The target was an oxidoreductase from Ectothiorhodospira, probably involved in sulfite reduction, and the sequence used may represent a single domain of it. The site lay across helices and adjoining loops, where charged residues were mixed with small and aromatic ones.

Target sequence: MRDDESLPPDGSLLFGYERFVANALFYSQRPGGLGVILQPEDSLEPILPWLGRLNLIGLHFPRVADGRHYSTARLLRTRHGYQGELRATGEVYRDQLDFMRRVGFNAFQLPESEDPQAVLNGVRSPRAYPDLQYDLLRTA

The binder was an antibody Fv, with its heavy chain (HC) and light chain (LC) each numbered sequentially.

Starting design: VH: QVQLVQSGAEVKKPGASVKVSCKAFGYTFTNYLIHWVRQAPGQGLEWVGWIIMLMNLIRYAQKFQGRVTMTRDTSISTAYMELSRLRSDDTAVYYCARNDIQTKVNEIDYWGQGTMVTVSS VL: DIQMTQSPSSVSASVGDRVTIACQASQSISSSLNWYQQRPGKAPQLLIYKASTLQSGVPSRFSGSGSGTDFTLTINSLQPEDFATYYCQQSYDEYSTFGGGTKLEIK

A model of the two together, with the target as the first chain:
């Protein structure tokens, strides 16, 4: 069942994993950017057909010591060739960023800038392509 | 089978340093972090810190900040904890313990045998 | 700092008894609480993780419950090998913290 009632007619949208997987065909046909957020337990296989369409894949770190998404990031970049934005979100801190870049992350959303609405609602202030948190911190 | 084998007991004087080693066997070392936990005689467990083997990410308990250094050598699957400026209340058994960061996160599943460090004048 | 308070500090019980040990966090830690058993002269061993999940090989007489700030370890029908010290540990934030321990002694 599609869960797209009252989606905006255009613009970039970021969806949670279950919602994206259930509606991927319909969302992939929209104009604008398309993104999905994965939790560590979420499987890659359902999103693999859409990698060419996905402008953003977010990998959520529930804790700083959770390393499951480092493997996810490496697989997306090396085995599956994903070239879009790969964003680390959740419990992400500055002393992790160099390693995260080496495994394939190119965008970072630190905890104080976390916007869960973009993940859960999809419509209420859909995020445009995010600014890199790392670049903002460097200019501060 | 999984093992964490620690270096032998140490006797030190106040003001000295001690470096305890923890060698891992039977698993992929870089998939884990290593906790260091100590236990003074007759007392409870006290967390000292952890180090992630895959990357140089370290967290120390505030009480030990500035006196403890945790390192690792992934080529020999060994973690180290060095505690400096020792005092008599640092007398304890020091344990290393592993925590999966790649598949199961949130629990310590294996502990080393412990290393007794005695600090006395 | 998240502080973990265990109670009681000790308990005397007989083989076959049911024992309950409490652990309280100074703030919500959701279900990020682990229980360890330490027998005399031995390193601790994991019993329960994520508040209620038994580690492989742990007898079913052990159970854990709770969420948020209040957690309980229950041992049904105590066996001689269960006389040990039990520790809770939070794994919610980046600074793991242990409770003070509960020593379970034979009556």

All structures and binding effects were predicted, not measured, and may be mistaken. Binder residues carry HC or LC throughout, and the others belong to the target.

Two heavy-chain loops formed the starting interface. In CDR-H2, HC Trp50 rested on Val64, HC Leu54 on Phe99, HC Met55 on Tyr70 and Phe99, and HC Leu57 on Asp95 and Gln96, while HC Arg59 formed a salt bridge with Asp95. In CDR-H3, HC Ile101 lay against Ala65 and made main-chain hydrogen bonds with Gly67 and Arg68, HC Gln102 hydrogen-bonded to Ser71, and HC Val105 touched Asp66.

The first candidate, with arginine in place of HC Asn106, was predicted to bind more weakly than the start. This CDR-H3 asparagine had only grazed Arg63, and the mutant could not be placed reliably on the target. Repulsion between the arginines was a possible cause.

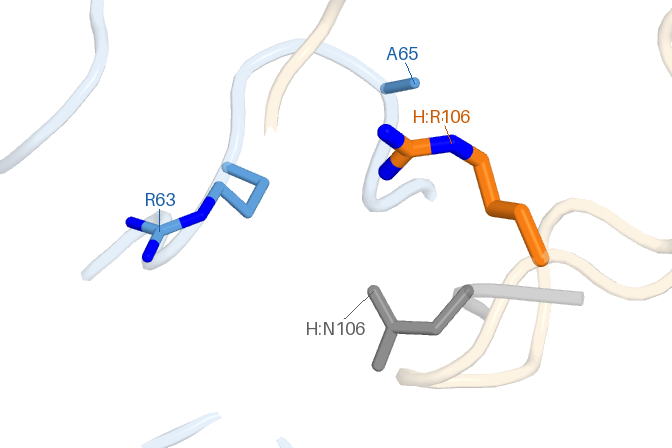
Arginine (orange) in place of HC Asn106 (gray), with target residues Arg63 and Ala65 in blue. The close-ups each come from a single predicted structure, whose polar contacts are dashed; a bond that most other predictions lack is treated as absent in the text.

With proline in place of HC Met55, computed binding went down. The methionine had lain against the rings of Tyr70 and Phe99. No dependable complex emerged, but proline has little reach and restricts the backbone, either of which could have disturbed that packing.

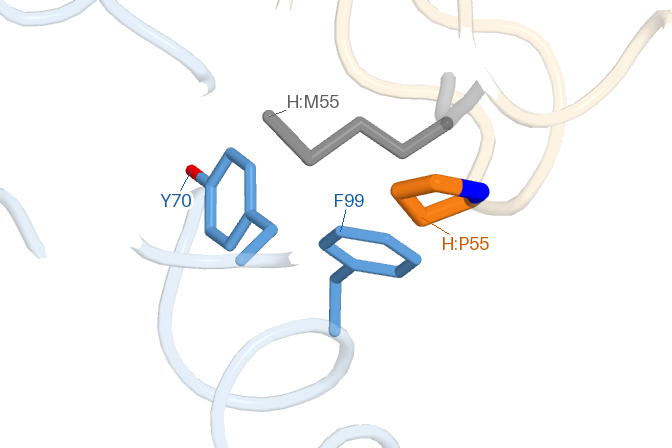
Proline in place of HC Met55, beside target Tyr70 and Phe99.

Leucine in place of HC Met55, together with serine in place of HC Asn106, came out behind in the prediction. The binding geometry was uncertain. Branched leucine may have fitted Tyr70 and Phe99 less well than flexible methionine, although the mutation near Arg63 could also have been responsible.

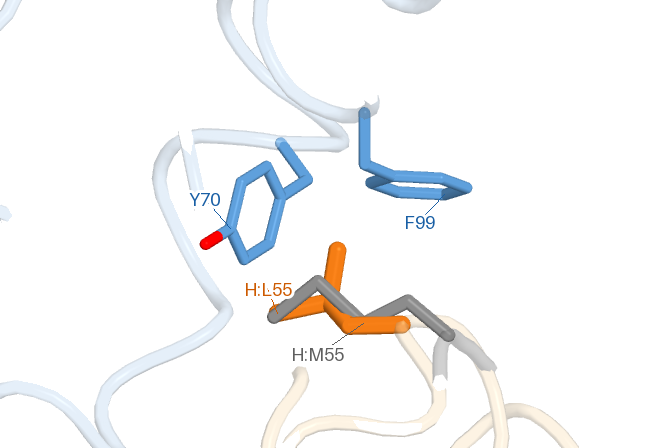
Leucine in place of HC Met55, beside target Tyr70 and Phe99.

For tryptophan in place of HC Leu57 and phenylalanine in place of LC Glu94, predicted binding was weaker, so the start remained the running best. The leucine had sat against Asp95 and Gln96, and the glutamate, in CDR-L3, had brushed Val64 and Tyr93. The rings may have been too bulky, but there was no trustworthy structure to show it.

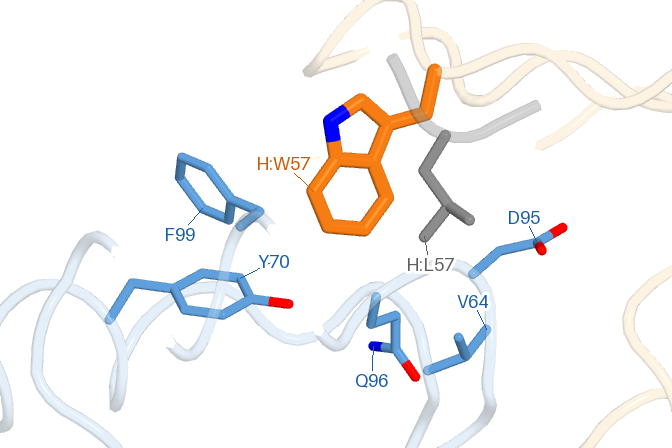
Tryptophan in place of HC Leu57, among target Val64, Tyr70, Asp95, Gln96 and Phe99.

A candidate with phenylalanine in place of HC Gln102 and glutamate in place of HC Thr103 was predicted to bind more tightly and became the running best. The hydrogen bond to Ser71 gave way to ring packing on Gly67 and Arg68, and HC Ile101 also settled against Gly67. Glycine leaves its backbone exposed, offering a surface that a flat ring can cover. The threonine had skimmed Arg68, whereas the glutamate held no lasting contact. The contacts pointed toward the phenylalanine, but neither mutation was tested alone.

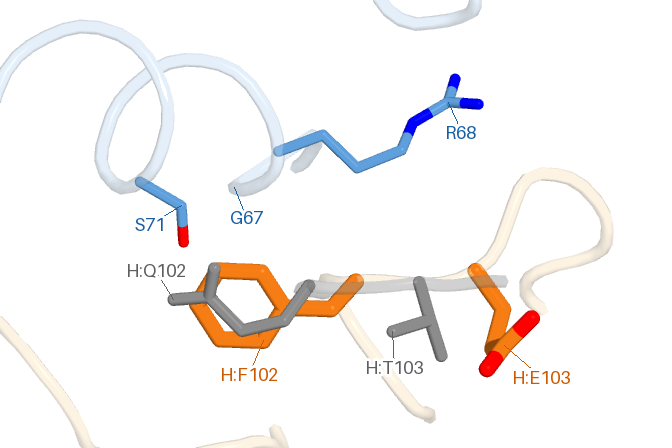
Phenylalanine in place of HC Gln102 and glutamate in place of HC Thr103, near target Gly67, Arg68 and Ser71.

Glutamine in place of HC Lys104 left computed binding about the same and was not kept. The lysine had hardly reached Arg68, while the neutral glutamine lay against it. Removing a like charge and making closer contact apparently did not suffice.

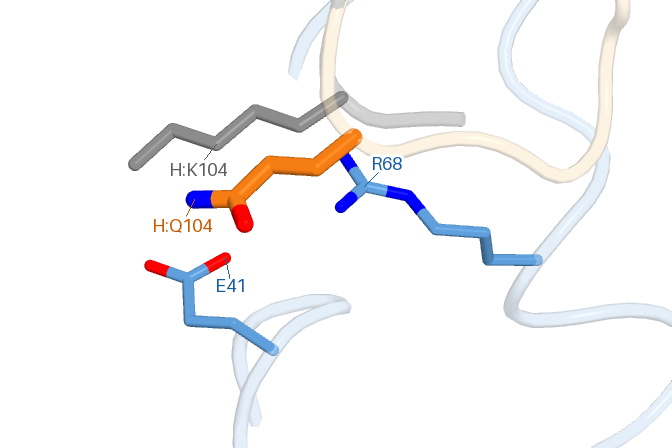
Glutamine in place of HC Lys104, with target Glu41 and Arg68.

Leucine in place of HC Phe102, paired with serine in place of HC Asn106, was predicted to bind more weakly than the running best. The leucine touched Gly67 and Tyr70 instead of Gly67 and Arg68, and the serine lost the faint contact with Arg63. HC Val105 gained Arg68, but HC Ile52 parted from Ala65 and HC Ile101 no longer packed against Gly67. The cost may have come from this wider rearrangement, and could not be assigned to either mutation.

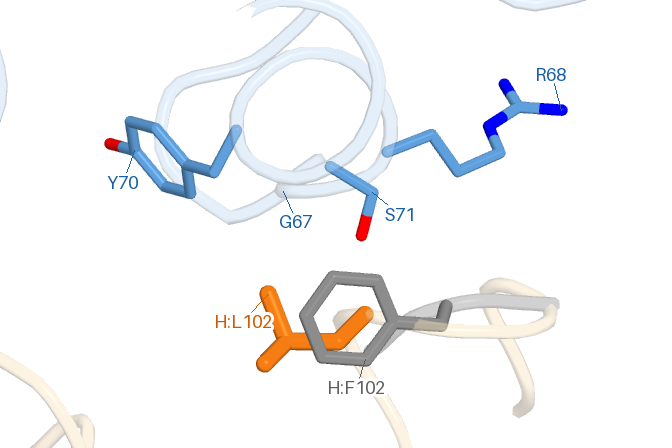
Leucine in place of HC Phe102, near target Gly67, Arg68, Tyr70 and Ser71.

With phenylalanine in place of HC Ile101 and glutamate in place of HC Lys104, computed binding went up, and both were carried forward. Where the isoleucine had packed only against Gly67, the ring spread across Ala65, Asp66, Gly67 and Tyr70, and the main-chain hydrogen bond to Gly67 survived. The glutamate rested on Arg68, a plausible match of charges although no salt bridge appeared. HC Met55 also reached Gln96. Either mutation, or both, could have supplied the gain.

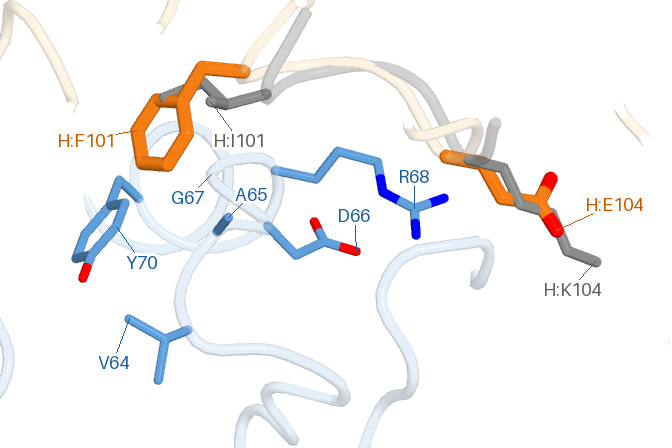
Phenylalanine in place of HC Ile101 and glutamate in place of HC Lys104, along target Val64 to Arg68 and Tyr70.

Leucine in place of HC Phe101 came out behind the new running best in the prediction. It kept the main-chain bond and the packing on Ala65 and Gly67, but missed Asp66 and Tyr70. This single mutation isolated the value of the ring, and suggested that breadth mattered here beyond mere hydrophobicity.

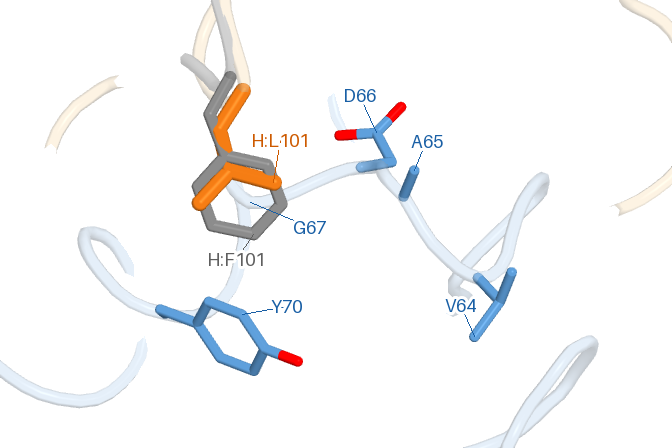
Leucine in place of HC Phe101, along target Val64 to Gly67 and Tyr70.

For methionine in place of HC Leu54 and valine in place of HC Met55, predicted binding was far weaker. Both positions still met Phe99, but the short valine fell away from Tyr70 and Gln96. Lost reach at HC 55 was a likely explanation, compatible with the proline and leucine results, though the neighboring mutation may have contributed.

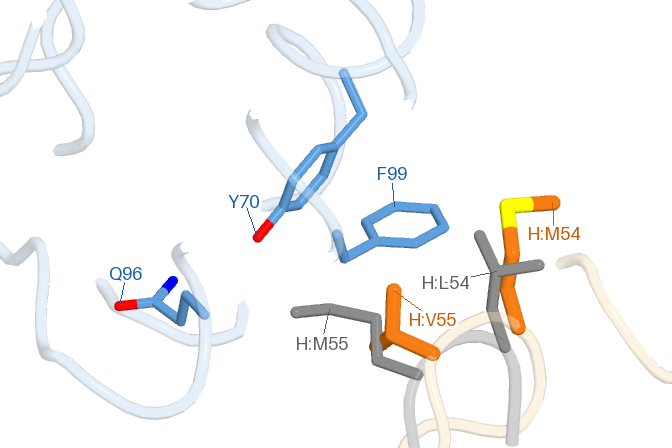
Methionine in place of HC Leu54 and valine in place of HC Met55, with target Tyr70, Gln96 and Phe99.

Glutamate in place of HC Phe102 and aspartate in place of LC Tyr92 sent computed binding sharply down. The phenylalanine had covered Gly67, and the CDR-L3 tyrosine had just reached Arg63. The candidate had no reliable placement, so contacts could not explain the loss. Exchanging rings for carboxylates, which are costly to strip of water, may have undermined the packing.

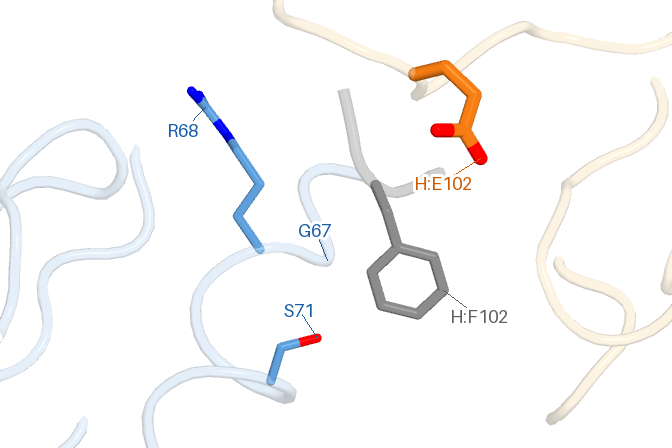
Glutamate in place of HC Phe102, overlaid on the earlier design's pose, with target Gly67, Arg68 and Ser71.

A candidate carrying tyrosine in place of HC Phe101 and lysine in place of LC Ser32 was predicted to bind much more weakly. The tyrosine retained the ring's contacts except for Asp66, and HC Met55 lost Gln96. In CDR-L1, where the serine had made no stable contact, the lysine brought a positive charge close to Arg63. That repulsion, the added hydroxyl, or both could have accounted for the drop.

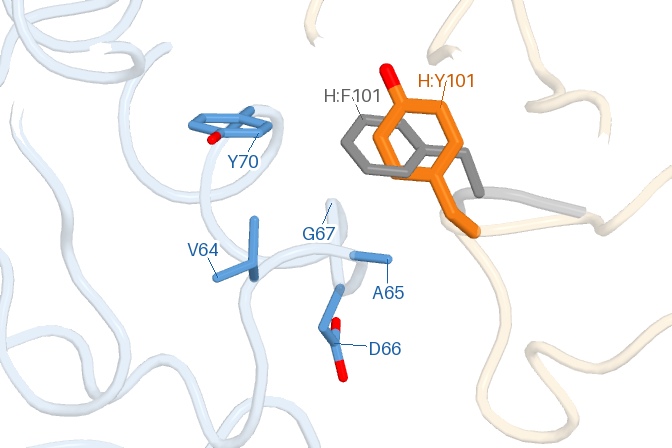
Tyrosine in place of HC Phe101, along target Val64 to Gly67 and Tyr70.

With isoleucine in place of HC Phe101 and glycine in place of HC Asn106, predicted binding was weaker. Packing at HC 101 shrank back to Gly67, and the glycine scarcely met Arg63, against which the asparagine lay in the running best. HC Phe102 regained Arg68 and HC Glu103 made a backbone hydrogen bond to Arg63, but these seemingly did not compensate.

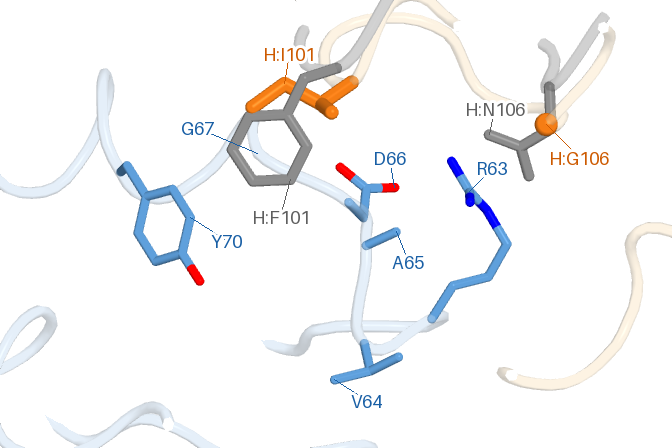
Isoleucine in place of HC Phe101 and glycine in place of HC Asn106, along target Arg63 to Gly67 and Tyr70.

Aspartate in place of LC Glu94 came out ahead in the prediction and became the running best. The glutamate had simply leaned on Val64. The aspartate touched Arg63 as well and hydrogen-bonded to the backbone of Val64 and Ala65, while HC Leu57 gained contact with Val64. Since the charge was unchanged, the shorter side chain probably positioned its carboxylate better, enough to outweigh a close approach to the negative Glu91.

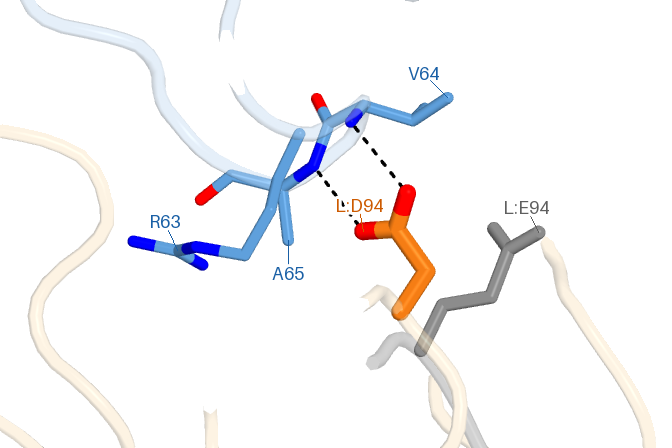
Aspartate in place of LC Glu94, beside target Arg63, Val64 and Ala65.

Isoleucine in place of HC Phe101, combined with leucine in place of HC Phe102, fell far behind in the prediction. The isoleucine kept the main-chain bond but packed only on Ala65, while the leucine still met Gly67. HC Glu104 left Arg68, and LC Asp94 lost its bond to Ala65 while also moving clear of Glu91. The rings thus appeared to help seat other parts of the interface.

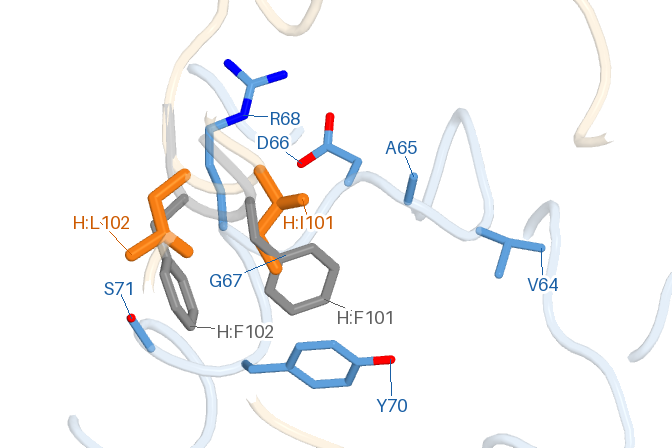
Isoleucine in place of HC Phe101 and leucine in place of HC Phe102, with target Val64 to Arg68, Tyr70 and Ser71.

The best design overall was the candidate that added LC Asp94 to HC Phe101, HC Phe102, HC Glu103 and HC Glu104. It was predicted to bind far more tightly than the start, and its interface was modelled with confidence.

Final design: VH: QVQLVQSGAEVKKPGASVKVSCKAFGYTFTNYLIHWVRQAPGQGLEWVGWIIMLMNLIRYAQKFQGRVTMTRDTSISTAYMELSRLRSDDTAVYYCARNDFFEEVNEIDYWGQGTMVTVSS VL: DIQMTQSPSSVSASVGDRVTIACQASQSISSSLNWYQQRPGKAPQLLIYKASTLQSGVPSRFSGSGSGTDFTLTINSLQPEDFATYYCQQSYDDYSTFGGGTKLEIK

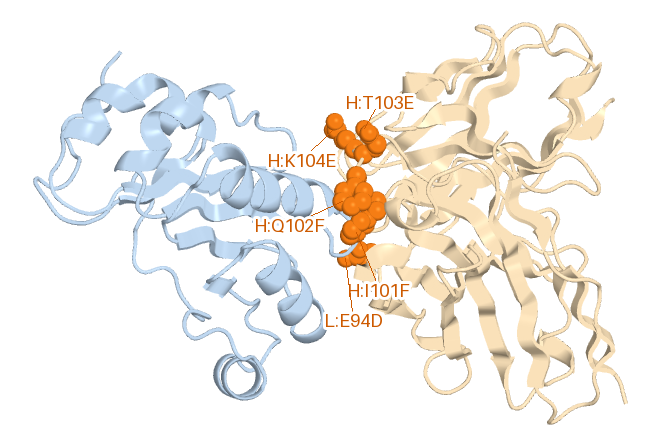
The final complex, with the target pale blue, the binder pale orange and the side chains that differ from the start as orange spheres.

The predictions favored a binder that covered the target from Arg63 to Tyr70 and hydrogen-bonded to its backbone. That meant phenylalanine at HC 101 to span Ala65 to Tyr70, probably another at HC 102 over Gly67, and a short carboxylate at LC 94 for the backbone of Val64 and Ala65. They also favored a long, flexible methionine at HC 55 against Tyr70, Gln96 and Phe99. Packing by HC Trp50, HC Leu54, HC Leu57 and HC Glu104, and the salt bridge from HC Arg59 to Asp95, completed the interface, though their separate contributions were not established. The choices to avoid were proline at HC 55, leucine at HC 101 and added positive charge near Arg63. Paired mutations argued less firmly against branched residues at HC 55, isoleucine or tyrosine at HC 101, loss of the ring at HC 102, and bulky rings at HC 57 and LC 94.